# Substitution analysis of a minibinder against a DUF2188 protein

## The starting design

The starting design is a helical minibinder of 88 residues that lies across the strands and adjoining loops of its target, a DUF2188 domain-containing protein from Caulobacterales. All structures and binding outcomes here are computed predictions, with no experiment behind them.

Target sequence: MDVEKPTAMQIIVAWRDNKWVVLRNTTEVGAYAYRMHAMDMARTLSAEAQADGLECYMLVREQNGRWEEYPCPKP

Starting binder sequence: SEKRRVFESFWSSLRRSPAMLRVTGFSAGEAEPLRQMVRVIFERLDPERTDRELRAAFREAVRRSPSPDEAVQQFMLRVADALVDLNQ

Folding the sequences together gives this model.
Amino acid sequence: MDVEKPTAMQIIVAWRDNKWVVLRNTTEVGAYAYRMHAMDMARTLSAEAQADGLECYMLVREQNGRWEEYPCPKP
Amino acid sequence: SEKRRVFESFWSSLRRSPAMLRVTGFSAGEAEPLRQMVRVIFERLDPERTDRELRAAFREAVRRSPSPDEAVQQFMLRVADALVDLNQ
């Protein structure tokens, strides 16, 4: 596998163990008691993606376990 | 390393599968996040078991889905699910 260069940022917001965890790509960057706080972190990450010229993709796993695709939040 | 070799073999095989060759709504930009999620799963778990399980998951996604695009989306969500739960 050759050296990989970032072209996109994947944001994941997921309910896990009674917390909302947020991943930037594959790395957990925060865990929050409230969904609104996790979504605030997602906005921050989206702003970073935009500043770095990266395409942004967002997935959310809700409390019921269902996944939804979201447009990346406007910073 | 063995984990990297097994991952690369899996990814190459996936990219050549009929479903992946036929997707129309899954851009190259969307492929890279999926690739990185799969790579991390292979790094964190037993590579041979991961290979078997992810191949089975992809076959099931293809079997259950009405189109290649939906199959690939369902596989991506299954991979995201596994990735989130790795850090428990």
């Amino acid at each position: 596998m050759d050296v990989e260069k970032p072209t996109a940022m994947q944001i994941i917001v997921a309910w896990r163990d009674n917390k909302w965890v947020v991943l930037r790509n594959t790395t957990e960057v925060g865990a929050y008691a409230y969904r609104m706080h996790a979504m605030d972190m997602a906005r921050t990450l989206s702003a970073e993606a935009q500043a770095d010229g990266l395409e942004c993709y967002m997935l959310v796993r809700e409390q019921n376990g269902r996944w939804e695709e979201y447009p990346c939040p406007k910073p | 390393s063995e984990k990297r070799r097994v991952f690369e073999s899996f990814w190459s095989s996936l990219r050549r599968s009929p479903a992946m060759l036929r997707v129309t709504g899954f851009s190259a930009g969307e492929a890279e996040p999926l690739r990185q999620m799969v790579r991390v799963i292979f790094e964190r778990l037993d590579p041979e078991r991961t290979d078997r399980e992810l191949r089975a998951a992809f076959r099931e996604a293809v079997r259950r889905s009405p189109s290649p695009d939906e199959a690939v989306q369902q596989f991506m969500l299954r991979v995201a699910d596994a990735l989130v739960d790795l850090n428990q």

Binder helix 5 covers the strands. Its Leu77, Ala80, Asp81 and Val84 gather around target Trp67, while its Asp81 and Asp85 form salt bridges with target Arg61. Binder helix 3 rests against target Ala8, Gln10, Thr26 and Tyr57. Each round modifies the best design so far, called the parent, and is judged against it. All substitutions are in the binder.

## Helices 1 and 3 and the surface around target Trp67

In round 1, it would seem that E8R with M37L leaves predicted affinity far lower. Binder position 8, in helix 1, has no lasting target contact as glutamate or arginine. In helix 3, Met37 grazes target Ile12 and Thr26, and leucine adds only a brush with target Asn25. Binder Asn87 gains a backbone hydrogen bond to target Arg16. These contacts do not explain the loss.

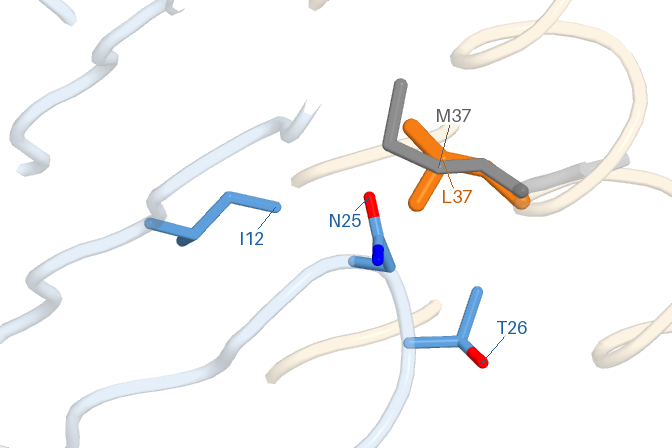
M37L beside target Ile12, Asn25 and Thr26, with the old side chain in gray, the new one in orange and target residues in blue. Dashes in these pictures mark polar contacts in a single prediction; the description keeps to bonds found in a majority of the models.

For round 2, consider E8F with A80I, a pair that greatly worsens modelled binding. Binder Ala80 sits against target Trp67 in the parent, whereas the variant cannot be placed reliably on the target. A branched isoleucine may be too bulky for that spot, although its effect is not separated from that of E8F.

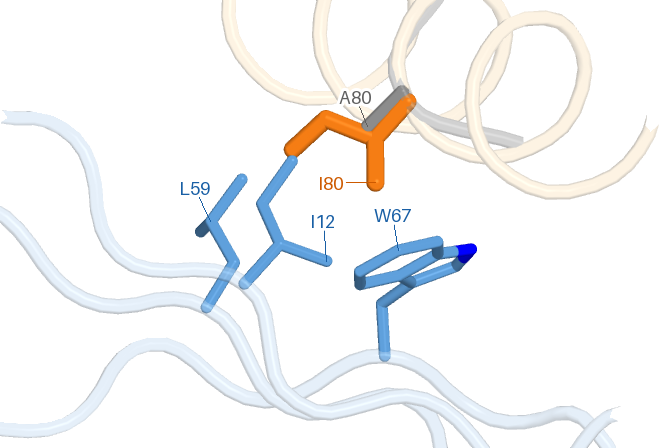
A80I, laid onto the parent's pose, with target Ile12, Leu59 and Trp67.

When R4S is introduced into the parent in round 3, predicted binding is essentially unchanged. Binder Arg4 leans on target Met1, and serine gives up that contact. Chain ends are often mobile, so touching this one probably contributes little. The substitution is not kept.

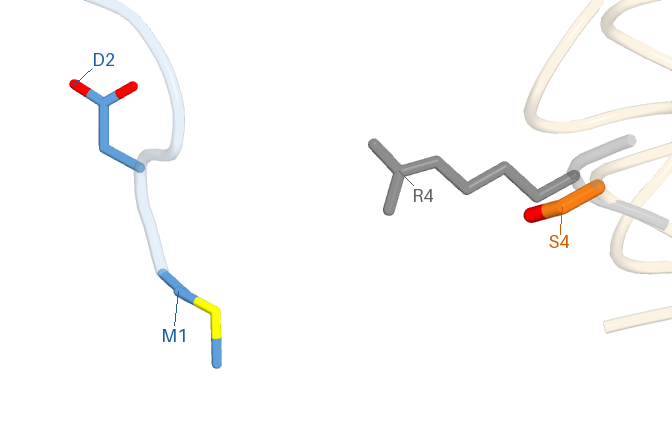
R4S near target Met1 and Asp2.

According to the prediction for round 4, E8G with V84S makes the binder much worse at holding the target. Binder Val84 nestles among target Ala14, Arg16, Arg61 and Trp67 and makes a backbone hydrogen bond to that Arg16. The variant has no dependable binding mode. Serine would supply less nonpolar surface, and glycine could loosen helix 1, so either may be responsible.

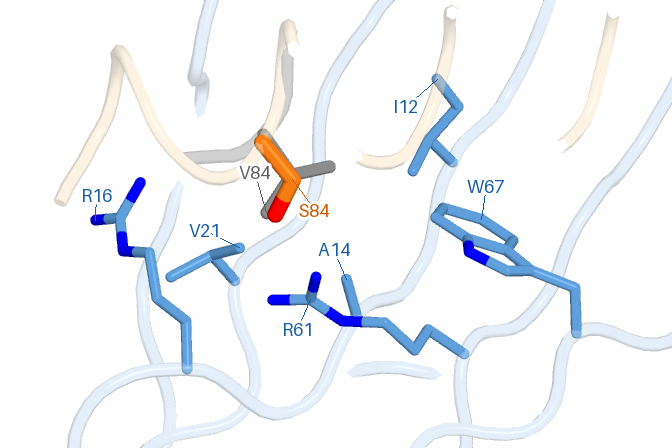
V84S, laid onto the parent's pose, among target Ala14, Arg16, Arg61 and Trp67.

In round 5, A80Y with L83W appears to leave computed affinity far lower. In the parent, binder Ala80 meets target Trp67 and binder Leu83 lies on target Leu23 and Thr26. With two large aromatic rings in their place, the docking becomes uncertain, plausibly because helix 5 can no longer lie close to the strands.

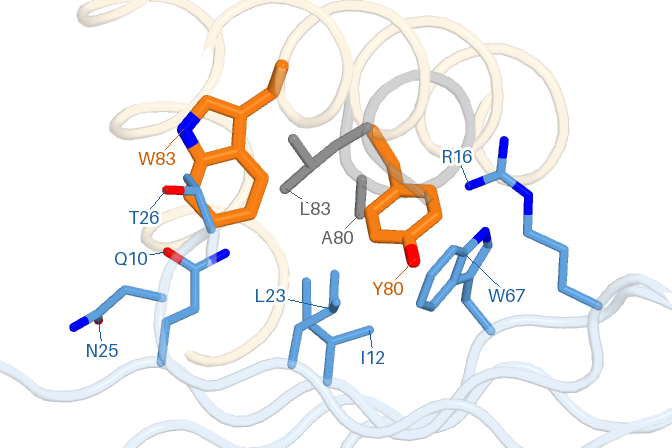
A80Y and L83W with target Ile12, Leu23, Thr26 and Trp67.

## The acidic residues facing target Arg61

Round 6 considers E8P with D85L, which sharply worsens predicted binding. Leucine cannot reproduce the salt bridge from binder Asp85 to target Arg61, and no trustworthy complex emerges. Proline may also disrupt helix 1, so the loss cannot be assigned to the missing charge alone.

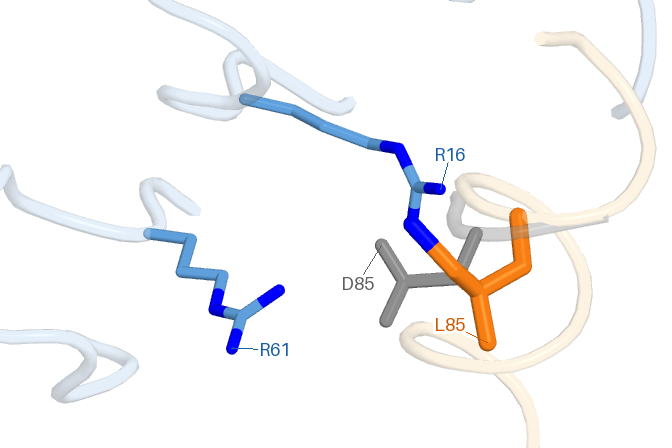
D85L beside target Arg16 and Arg61.

When A80K and D81Q enter the parent in round 7, modelled binding is greatly weakened. Binder Ala80 and Asp81 both touch target Trp67, and the aspartate also hydrogen-bonds to it and pairs with target Arg61. The variant's placement is unresolved. Removing an acid while adding a long, positive side chain probably suits this arginine-bearing surface poorly.

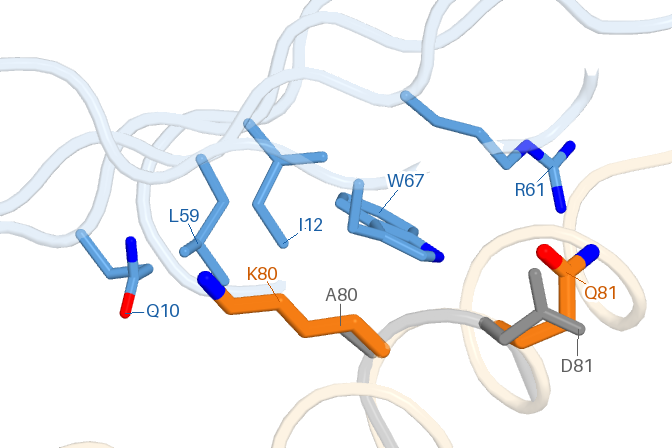
A80K and D81Q, laid onto the parent's pose, with target Leu59, Arg61 and Trp67.

The prediction for round 8 is that D81Y alone makes the binder far worse at holding the target. The parent's links from Asp81 to target Arg61 and Trp67 give way to a complex too uncertain to interpret. Position 81 is thus sensitive in its own right, perhaps because a tyrosine ring cannot fit where the short aspartate does.

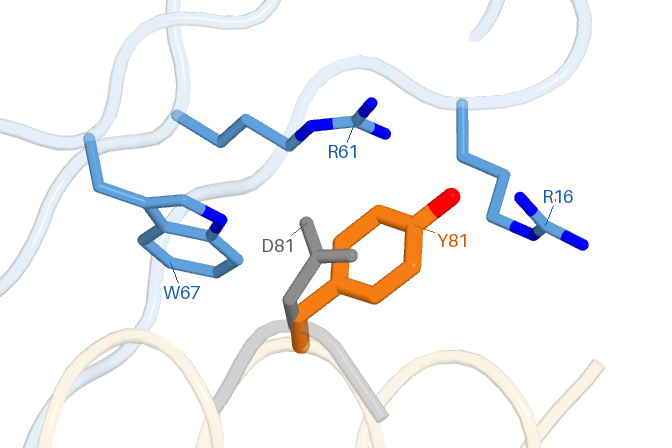
D81Y with target Arg16, Arg61 and Trp67.

## Helix 3 and the target's loops

In round 9, it would seem that R4F with Q36R leaves predicted affinity higher, and this variant replaces the starting design as the parent. Binder Gln36 only skims target Thr26, whereas Arg36 lies against target Asn25 and Thr26 and hydrogen-bonds to both that Asn25 and the backbone of target Ala8. Binder Glu32 also gains contact with target Pro6 and hydrogen bonds to the side chain and backbone of target Thr7. At binder position 4, phenylalanine loses the contact with target Met1. Arginine's reach and hydrogen-bond donors make Q36R the likelier cause, though it is not tested alone.

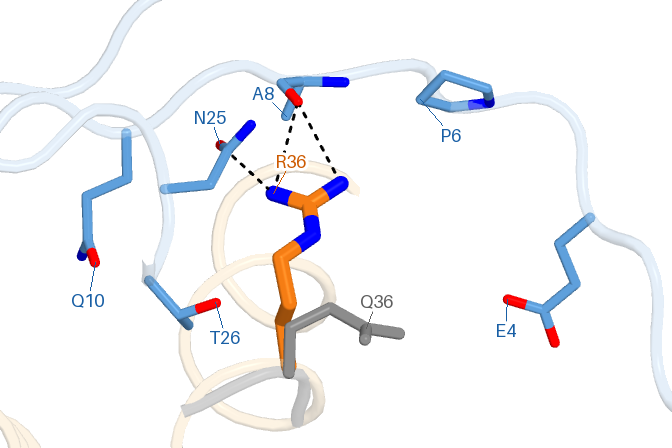
Q36R among target Pro6, Ala8, Asn25 and Thr26.

For round 10, consider M37H, which is expected to worsen binding severely. Binder Met37 rests on target Gln10 in the new parent, but the histidine variant finds no well-defined position. A rigid, polar ring may be a poor replacement for flexible methionine. The loss with leucine in round 1 is compatible with a need for flexibility, although that variant also carries E8R.

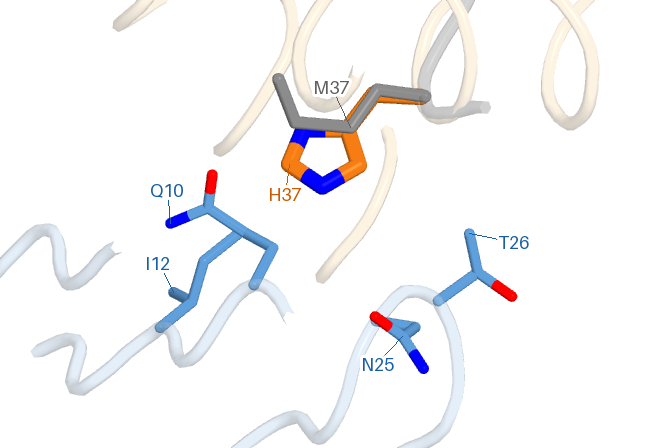
M37H beside target Gln10, Ile12, Asn25 and Thr26.

When E30D is introduced in round 11, computed binding stays about the same, and the parent is retained. Binder Glu30 lies against target Tyr57, while the shorter aspartate hydrogen-bonds to it. The charge is conserved, and the two interactions appear to be of similar value.

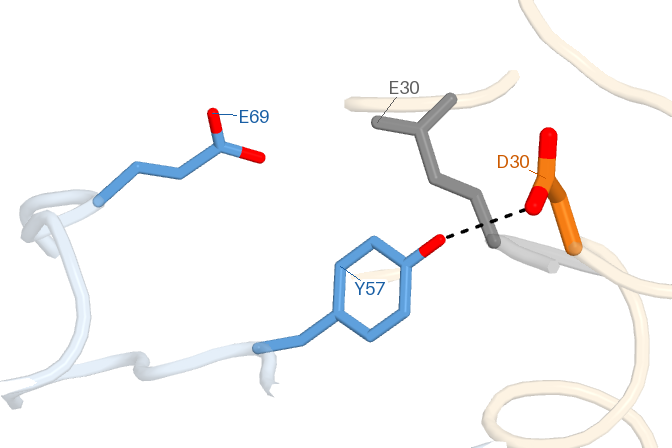
E30D with target Tyr57 and Glu69.

## The polar contacts of helix 5

According to the prediction for round 12, Q73R makes the binder better at holding the target, and it is carried forward. The hydrogen bond from binder Gln73 to target Glu69 becomes a salt bridge. Pairing opposite charges apparently outweighs the loss of a backbone hydrogen bond between binder Asn87 and target Arg16.

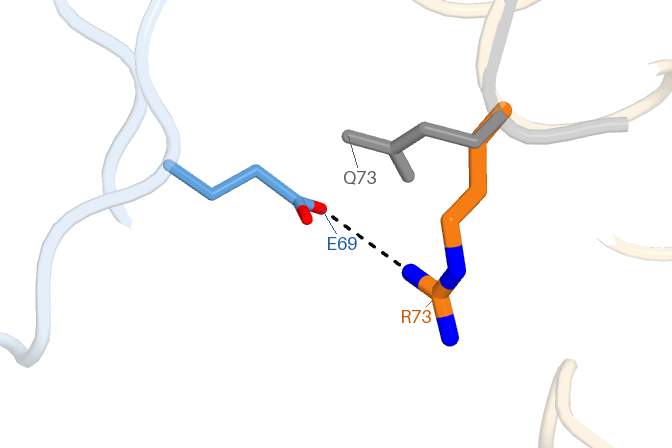
Q73R opposite target Glu69.

In round 13, D81L seems to leave modelled affinity far lower. Leucine still touches target Arg61 and Trp67 but makes neither the aspartate's salt bridge nor its hydrogen bond. Binder Asp85 switches its salt bridge from target Arg61 to target Arg16, and binder Val84 loses its backbone hydrogen bond to the latter. A nonpolar residue here appears to unsettle the surrounding polar network.

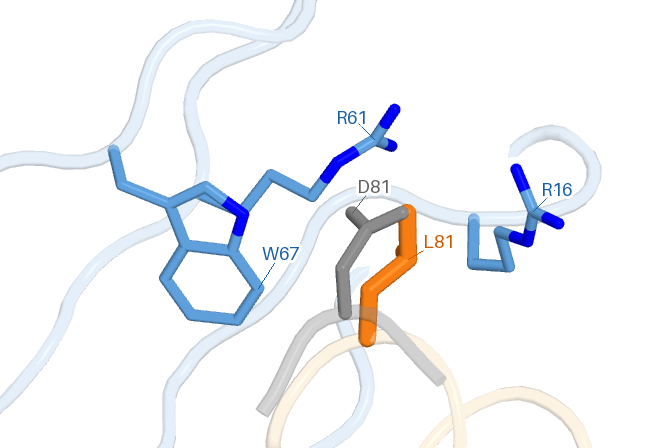
D81L beside target Arg16, Arg61 and Trp67.

Round 14 considers D81S, which tends to leave predicted binding alone and is not adopted. Serine keeps the hydrogen bond to target Trp67 while giving up the packing against it and the salt bridge to target Arg61. Set beside leucine and tyrosine, this suggests that a compact hydrogen-bonding group matters more at binder position 81 than the charge does.

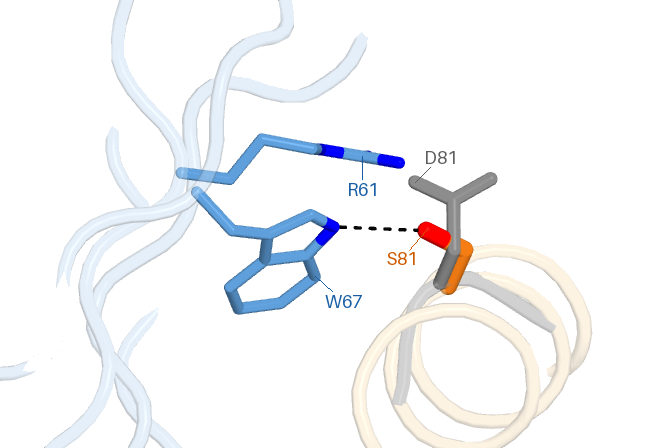
D81S with target Arg61 and Trp67.

## Packing along helices 3 and 5

When G29S and L83A are introduced in round 15, predicted binding is greatly weakened. In the parent, binder Gly29 lies just within reach of target Ala8, Glu55 and Tyr57, and binder Leu83 covers target Leu23 and Thr26. The variant cannot be docked with confidence. Serine may crowd a close approach, alanine may leave a hydrophobic gap, or both.

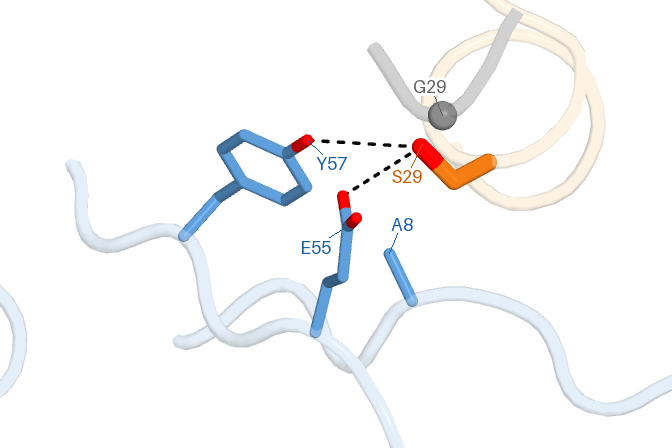
G29S near target Ala8, Glu55 and Tyr57.

By the prediction for round 16, P33N with L77F gives the binder a better hold on the target, and both are kept. Binder Asn33 retains the proline's contact with target Gln10 but not with target Ala8. Binder Phe77 stays on target Trp67 and trades the leucine's contact with target Leu59 for one with target Glu69. Binder Met76 now reaches that glutamate too, and binder Ser27 gains a hydrogen bond to target Tyr57. An aromatic ring may suit the tryptophan surface, and removing proline may let helix 3 settle differently, but the contributions cannot be separated.

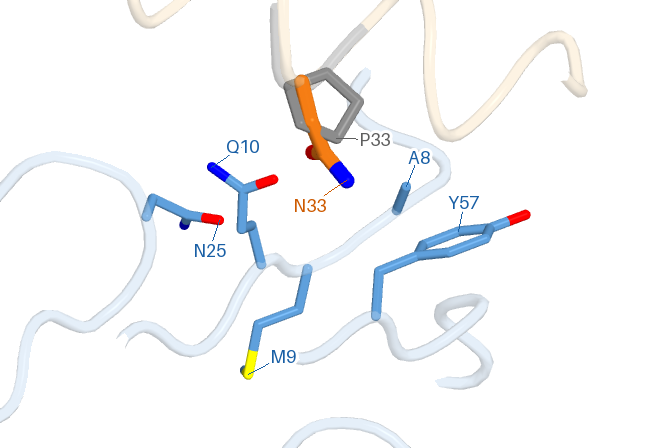
P33N with target Ala8, Gln10, Asn25 and Tyr57.

## What the target favors

The best design is the round 16 variant, which carries R4F, P33N, Q36R, Q73R and L77F. Its interface is modelled with confidence, and its predicted binding is far better than that of the start.

Final binder sequence: SEKFRVFESFWSSLRRSPAMLRVTGFSAGEAENLRRMVRVIFERLDPERTDRELRAAFREAVRRSPSPDEAVRQFMFRVADALVDLNQ

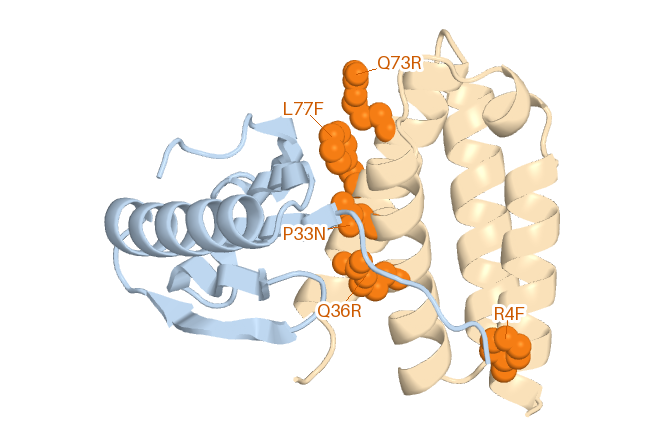
The final complex, with the target in pale blue, the binder in pale orange and side chains that differ from the start as orange spheres.

The predictions favor a close-fitting, largely nonpolar face on binder helix 5. Its Phe77, Ala80 and Val84 surround target Trp67, flanked by its Met76 and Leu83. Polar binder residues complete this face: arginine at 73 for target Glu69, a small hydrogen-bonding residue such as aspartate or serine at 81 for target Trp67, and Asp85 opposite target Arg61.

On binder helix 3, the favored design has a long hydrogen-bond donor, Arg36, reaching target Ala8 and Asn25, with Glu32 engaging target Thr7 and a flexible Met37 on target Gln10. Either acid serves at binder position 30, and position 4 appears to matter little.

The predictions most directly disfavor leucine or tyrosine at binder position 81 and histidine at 37. Enlarging binder Ala80 or Gly29, greatly resizing Leu83, making Val84 polar and removing the charge of Asp85 also look unfavorable, although that evidence comes only from paired substitutions.